# Design review: a minibinder against a Xanthomonadales cupin domain-containing protein

The target was a cupin domain-containing protein from a Xanthomonadales bacterium.

Target sequence, possibly a single domain: MSAEIEQVLTQLLGDAADQLEPRCRPEPARRLALWQRIEQDVGFADEHRHLPAAGGDWRVLREGVLLKLLQRDDASGQAHYLVRYSAGSGFPRHPQRTVEECLLVAGDLRIGDVEMRVGDLQVALPGTEHGPLLSRHGALVYVRGVLGQVPTQRADPPDPL

Starting binder: SKPTKKWYEKLLKKVQKEIEKVASQIKILEAEGKDEEKLERAKRLYRKLKRVEKILKEVIAEQ

Computed backbone of the complex, before any changes:
Amino acid sequence: MSAEIEQVLTQLLGDAADQLEPRCRPEPARRLALWQRIEQDVGFADEHRHLPAAGGDWRVLREGVLLKLLQRDDASGQAHYLVRYSAGSGFPRHPQRTVEECLLVAGDLRIGDVEMRVGDLQVALPGTEHGPLLSRHGALVYVRGVLGQVPTQRADPPDPL
Amino acid sequence: SKPTKKWYEKLLKKVQKEIEKVASQIKILEAEGKDEEKLERAKRLYRKLKRVEKILKEVIAEQ
């Protein structure tokens, strides 16, 4: 069953093609590429939101450490995000003010005295110290917690691990 | 390149007109307050059309 957005776009594309001189029309391959770009970046399903693993809006959290925002509630700051550590990078020991959940998705990560394994979850509790964090060869970490301000310095998407 | 740019610009204008239509439908549905599912579908369509608008502006800039 075609989604509502797909039906609307099909109509609009047809109307545009019919209303201009043939020489104004992009080649069929270019029109198909536009359709595919819309499908990939926007999606036609109304029921789900898809965030591709590749690309995205990466920001510099600190030297060697990038953050990709997945979702954030602007009122409370509750967020889901990825953190990518380059090899040899980390994050200093810091006080924890709110609950933060860290899941190691890929690579290696040591948090304090704990060597995380891929799939491990660490829950940082308020009133405790968290870290230091160190990745020897690089890491990808999924984080759920409060993100007060999204970093403003943009970065190119990192290569996969 | 300029002739095909006109095609993309025409499509952009049609998308923008559809965005205005859906925005008006949302206002009506909010005022009526009767069909939460229909309102949510309209809001999702609006958000997707805005993303299509962004893509078309990028494509036009690439021409």

Every structure and binding outcome here was computed, and nothing was measured.

## Step 1: K10Q

The binder's K10, on helix 1, lay against target Q19. Swapping it for glutamine ranked higher and became the running best. Q10 touched target L20 instead, as did binder K14. A neutral side chain may have suited the surroundings of that leucine better than a charged one.

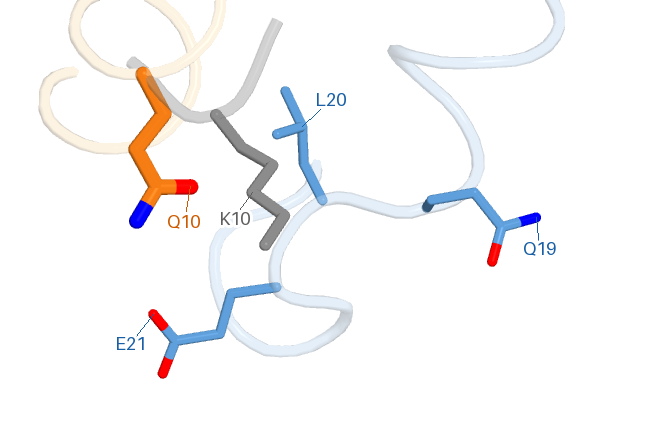
K10Q with target Q19, L20 and E21, showing the old side chain in gray, the new one in orange and target residues in blue. Dashes in these pictures mark polar contacts in a single prediction; the discussion ignores those that don't recur across predictions.

## Step 2: P3F

Near the start of helix 1, binder P3 rested on target C24. With phenylalanine there, the design ranked about the same, and the running best stood. F3 also met C24, so the larger ring apparently added little.

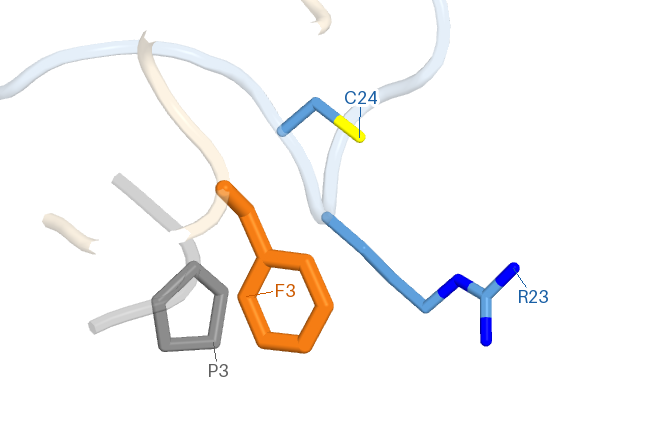
P3F beside target R23 and C24.

## Step 3: R44V and E62S

On binder helix 2, R44 formed a salt bridge with target D46, and E62 grazed target R37. The pair of swaps was expected to hurt and was dropped. V44 only brushed target E47, and S62 had no lasting contact. Losing charges complementary to the target was a plausible cause, though neither swap was tested alone.

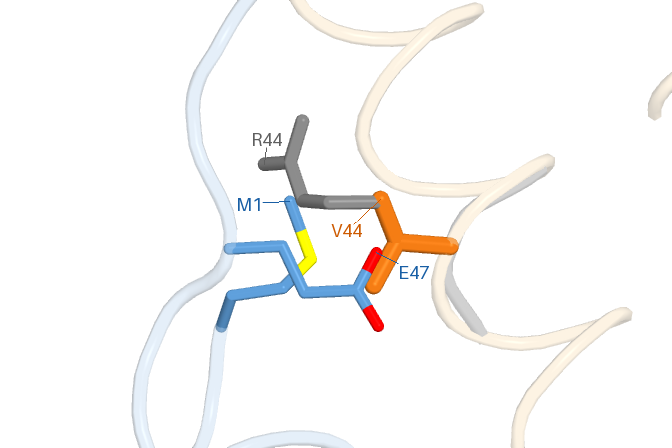
R44V near target M1 and E47, with the old binder overlaid on the new pose.

## Step 4: W7F and K14N

On helix 1, binder W7 touched target A17, L20, C24, R25, P26 and R31, while binder K14 touched L20. This pair ranked higher and was carried forward.

The pose shifted. F7 settled against the target's nonpolar L13, A16, A17, L20 and P26. N14 met target L12, and both it and binder Q10 hydrogen-bonded to target Q19. The smaller side chains may have let the helix seat better, but the credit belonged to the pair.

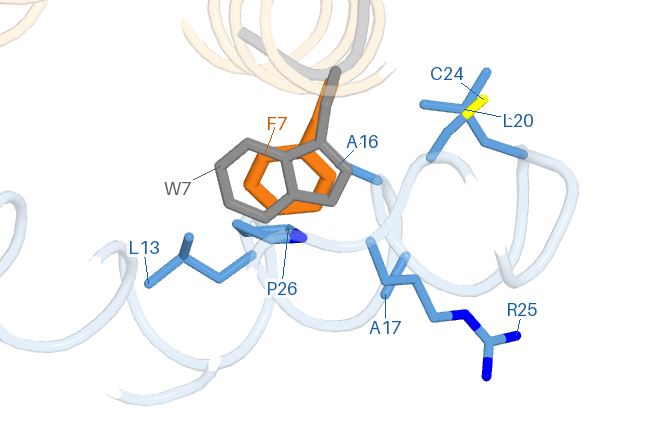
W7F among target L13, A16, A17, L20 and P26, with the old binder overlaid on the new pose.

## Step 5: P3F, T4V, E18Q and I55V

On binder helix 1, P3 touched target C24, T4 grazed target C24 and R30, and E18 lay against target V8 and L12. On helix 2, I55 contacted target R37, I38 and D41. Together the swaps were expected to help, and they entered the running best.

F3 added target R23, V4 packed against target P26 and R30, Q18 kept the same partners, and V55 retained only D41. Binder K48 gained a salt bridge to target E47 and a hydrogen bond to the backbone of target V42. Better contact at both ends of the interface may have explained the gain, which could not be assigned to one swap.

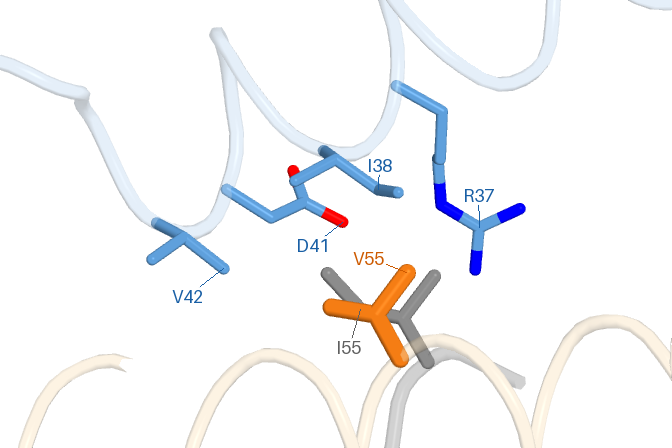
I55V beside target R37, I38, D41 and V42.

## Step 6: F3H and L11N

Binder F3 lay against target R23 and C24, and binder L11 against target L12 and L13. The variant ranked lower and was set aside. H3 kept only C24, while N11 touched target A16 in place of the leucines. A polar amide probably suited that hydrophobic patch poorly, although the histidine may have contributed.

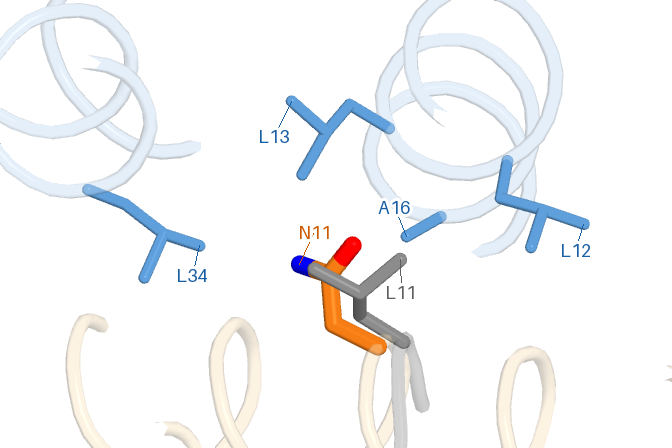
L11N with target L12, L13, A16 and L34.

## Step 7: V59M and E62Y

Near the end of helix 2, binder V59 skimmed target L34 and R37, and binder E62 formed a salt bridge with R37. The design ranked far lower than the running best. M59 packed against L34 and R37, but Y62 found no stable partner. The lost salt bridge, the added bulk or both may have been responsible.

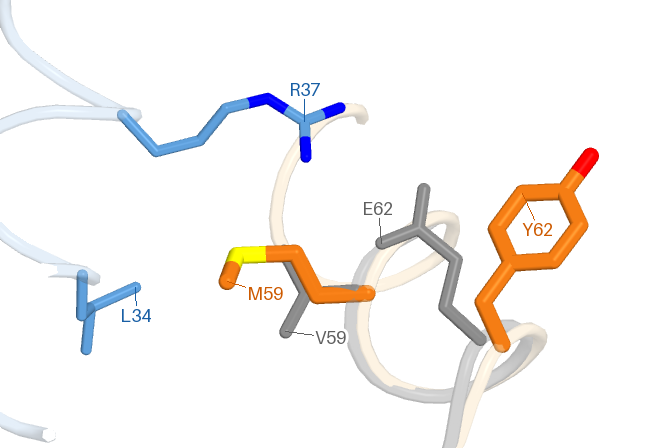
V59M and E62Y near target L34 and R37, with the old binder overlaid on the new pose.

## Step 8: F3W, K6Y, N14W and L49I

Binder F3 touched target R23 and C24, and binder K6 also met C24. The binder's N14 engaged target L12 and Q19, and its L49 touched target I5. These swaps were expected to hurt greatly. The variant could not be placed reliably, leaving no contacts to explain why. Three bulkier aromatics on helix 1 may have crowded the interface.

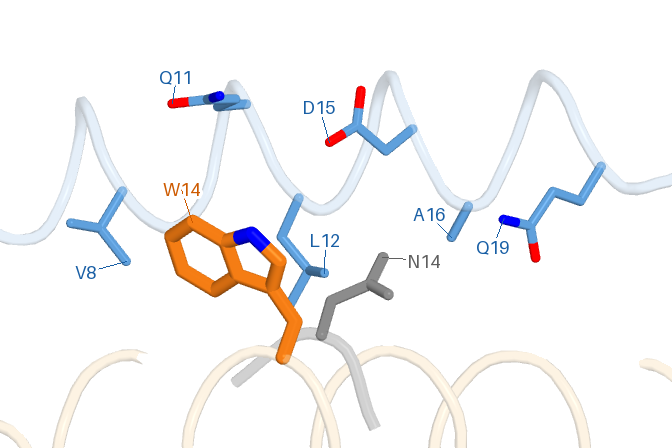
N14W with target V8, Q11, L12, D15, A16 and Q19.

## Step 9: V4S, F7W, Q10K and E32Q

In the binder, V4 touched target P26 and R30, F7 occupied the patch around target L13 and L20, Q10 hydrogen-bonded to target Q19, and E32 made no consistent contact. The combination ranked lower.

S4 hydrogen-bonded to R30, W7 additionally reached target R30, R31 and L34, and Q32 stayed unengaged. K10 still touched Q19 but lost the hydrogen bond. Reversing two previously adopted swaps, at 7 and 10, plausibly cost more than the wider contact returned.

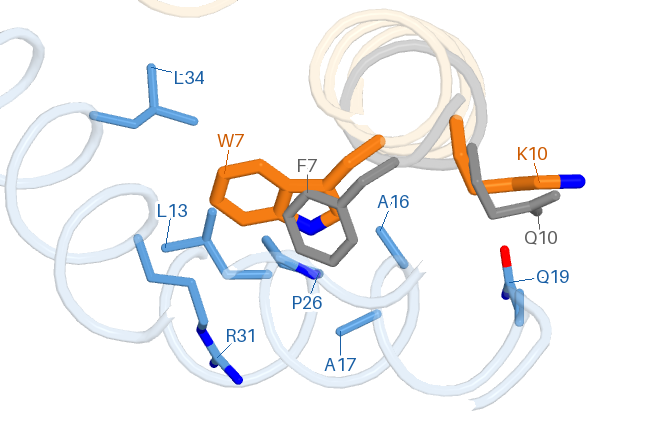
F7W and Q10K with target L13, A16, A17, Q19, P26, R31 and L34.

## Step 10: V55D

Binder V55, on helix 2, rested against target D41. Aspartate there was expected to hurt. D55 sat close to D41, suggesting repulsion between the two carboxylates. Binder K48 also lost its salt bridge to target E47 and its hydrogen bond to the target V42 backbone.

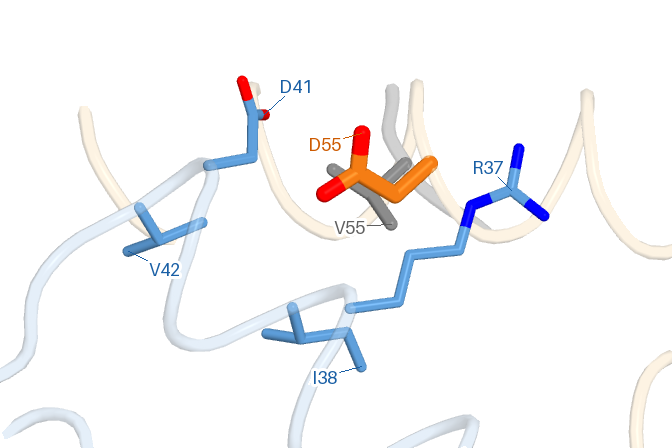
V55D beside target R37, I38, D41 and V42.

## Step 11: F3M and N14R

Binder F3 contacted target R23 and C24, while binder N14 touched target L12 and hydrogen-bonded to target Q19. The pair ranked far lower. M3 kept only C24. R14 formed a salt bridge with target D15, but neither it nor binder Q10 hydrogen-bonded to Q19. The new charge pair apparently could not replace what was lost.

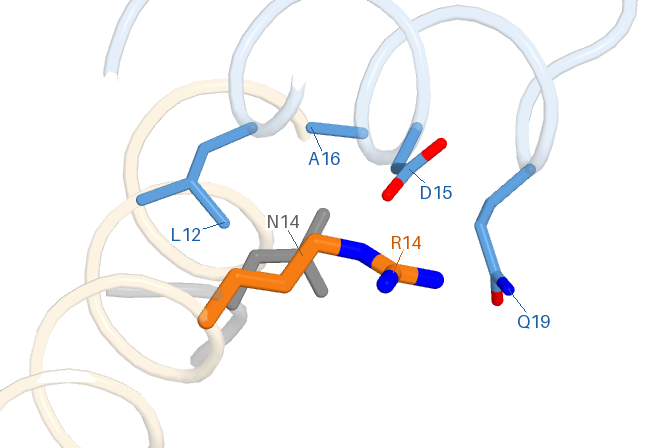
N14R with target L12, D15, A16 and Q19.

## Step 12: N14S

This swap changed only binder N14, the partner of target L12 and Q19. Serine was expected to hurt greatly. S14 hardly reached L12 and made no hydrogen bond to Q19, and binder F3, K6 and Y8 also lost contacts. Serine was probably too short to do asparagine's two jobs, packing and hydrogen bonding.

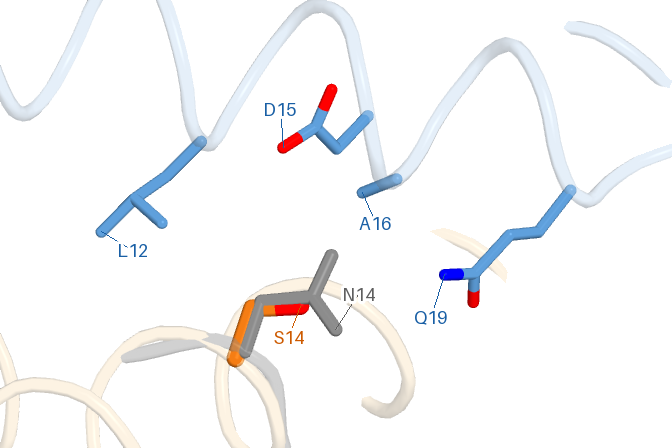
N14S with target L12, D15, A16 and Q19.

## Step 13: L45R

On helix 2, binder L45 covered target E4, I5 and V8. The arginine variant ranked lower. R45 formed a salt bridge with E4 but left I5 and V8, suggesting that nonpolar packing was worth more here than an added charge pair.

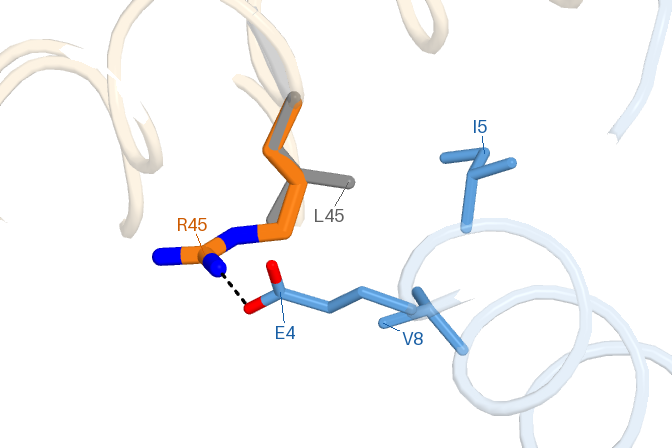
L45R near target E4, I5 and V8, with the old binder overlaid on the new pose.

## Step 14: L11V

Binder L11 sat against target L12 and L13. Shortening it to valine was expected to hurt. V11 touched target L13, A16 and L34 but lost L12, as asparagine had in step 6. Hydrophobicity alone seemed insufficient, and leucine's reach or its stronger preference for helices may have mattered.

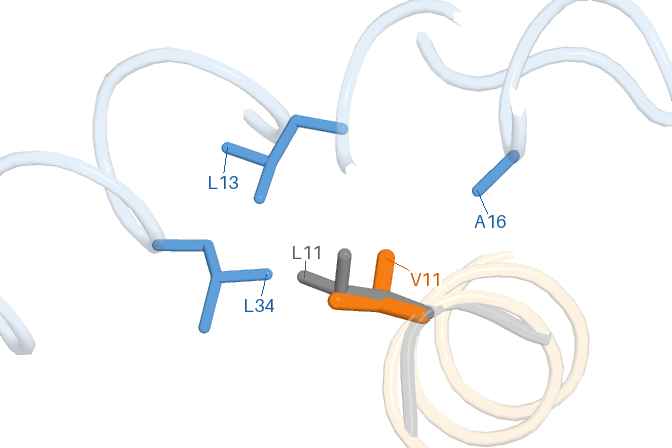
L11V near target L13, A16 and L34, with the old binder overlaid on the new pose.

## Step 15: F3K, Q10K, L11P and V55I

In the binder, F3 met target R23 and C24, Q10 hydrogen-bonded to target Q19, L11 met target L12 and L13, and V55 met target D41. This variant ranked far lower. No trustworthy pose emerged, so contacts offered no explanation. Proline may have disrupted helix 1, though its effect was not isolated.

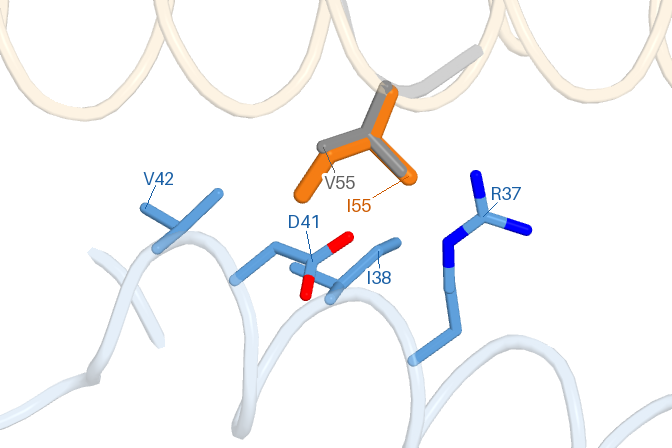
V55I near target R37, I38, D41 and V42, with the variant overlaid on the earlier design's pose.

## Step 16: L45H and V59W

Binder L45 packed against target E4, I5 and V8, while binder V59 only brushed target L34 and R37. The swaps were expected to hurt severely. H45 lost V8, and W59 spread across target L34, R37, I38 and D41. Poorer packing at 45 or excess bulk at 59 would fit steps 13 and 7.

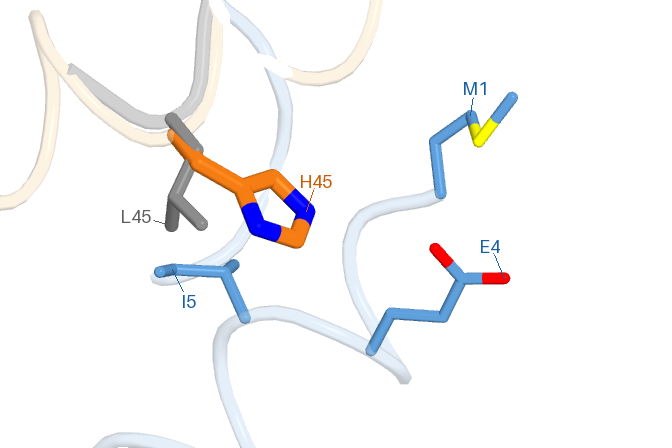
L45H near target M1, E4 and I5, with the old binder overlaid on the new pose.

## Step 17: V15Y

On helix 1, binder V15 made only light contact with target L12. Tyrosine ranked far lower, leaving the running best unchanged. The pose was too uncertain to read contacts from, but the position may have lacked room for a ring.

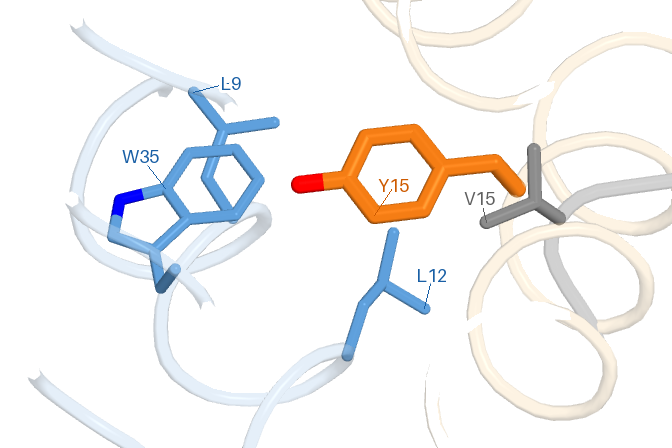
V15Y with target L9, L12 and W35.

## The best design and what the target wants

The design from step 5 was best overall and ranked far higher than the start, with a confidently predicted interface. It carried P3F, T4V, W7F, K10Q, K14N, E18Q and I55V.

Final binder: SKFVKKFYEQLLKNVQKQIEKVASQIKILEAEGKDEEKLERAKRLYRKLKRVEKVLKEVIAEQ

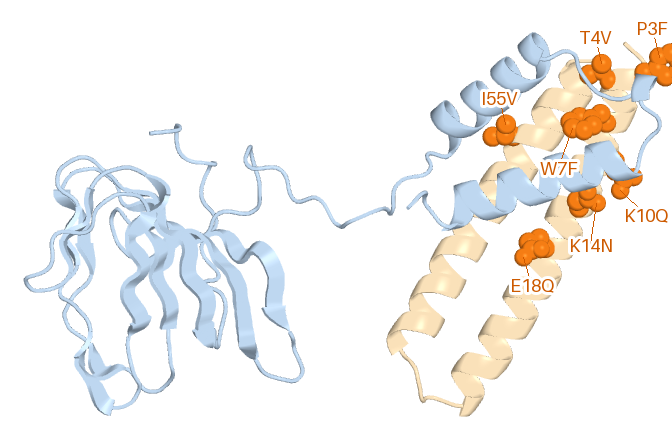
The final complex, with the target in pale blue, the binder in pale orange and side chains that differ from the start as orange spheres.

On binder helix 1, the predictions favored hydrophobic F7 and L11 against the target surface around L12, L13 and L20, with the neutral amides Q10 and N14 hydrogen-bonding to target Q19. Single swaps supported Q10, L11 and especially N14, whereas F3, V4, F7, Q18 and V55 were adopted only in groups.

On helix 2, they favored nonpolar L45 against target I5 and V8, and uncharged V55 beside target D41. In the final model, binder L49 and V52 added hydrophobic packing, binder K48 and R51 paired with target E47, and binder E58 and E62 paired with target R37, though none of these was tested alone.

The predictions argued against serine at binder position 14, valine at 11, tyrosine at 15, arginine at 45 and an acid at 55. Less directly, they disfavored bulk at 14 or 59 and asparagine or proline at 11. New salt bridges did not rescue designs that gave up existing packing or hydrogen bonds.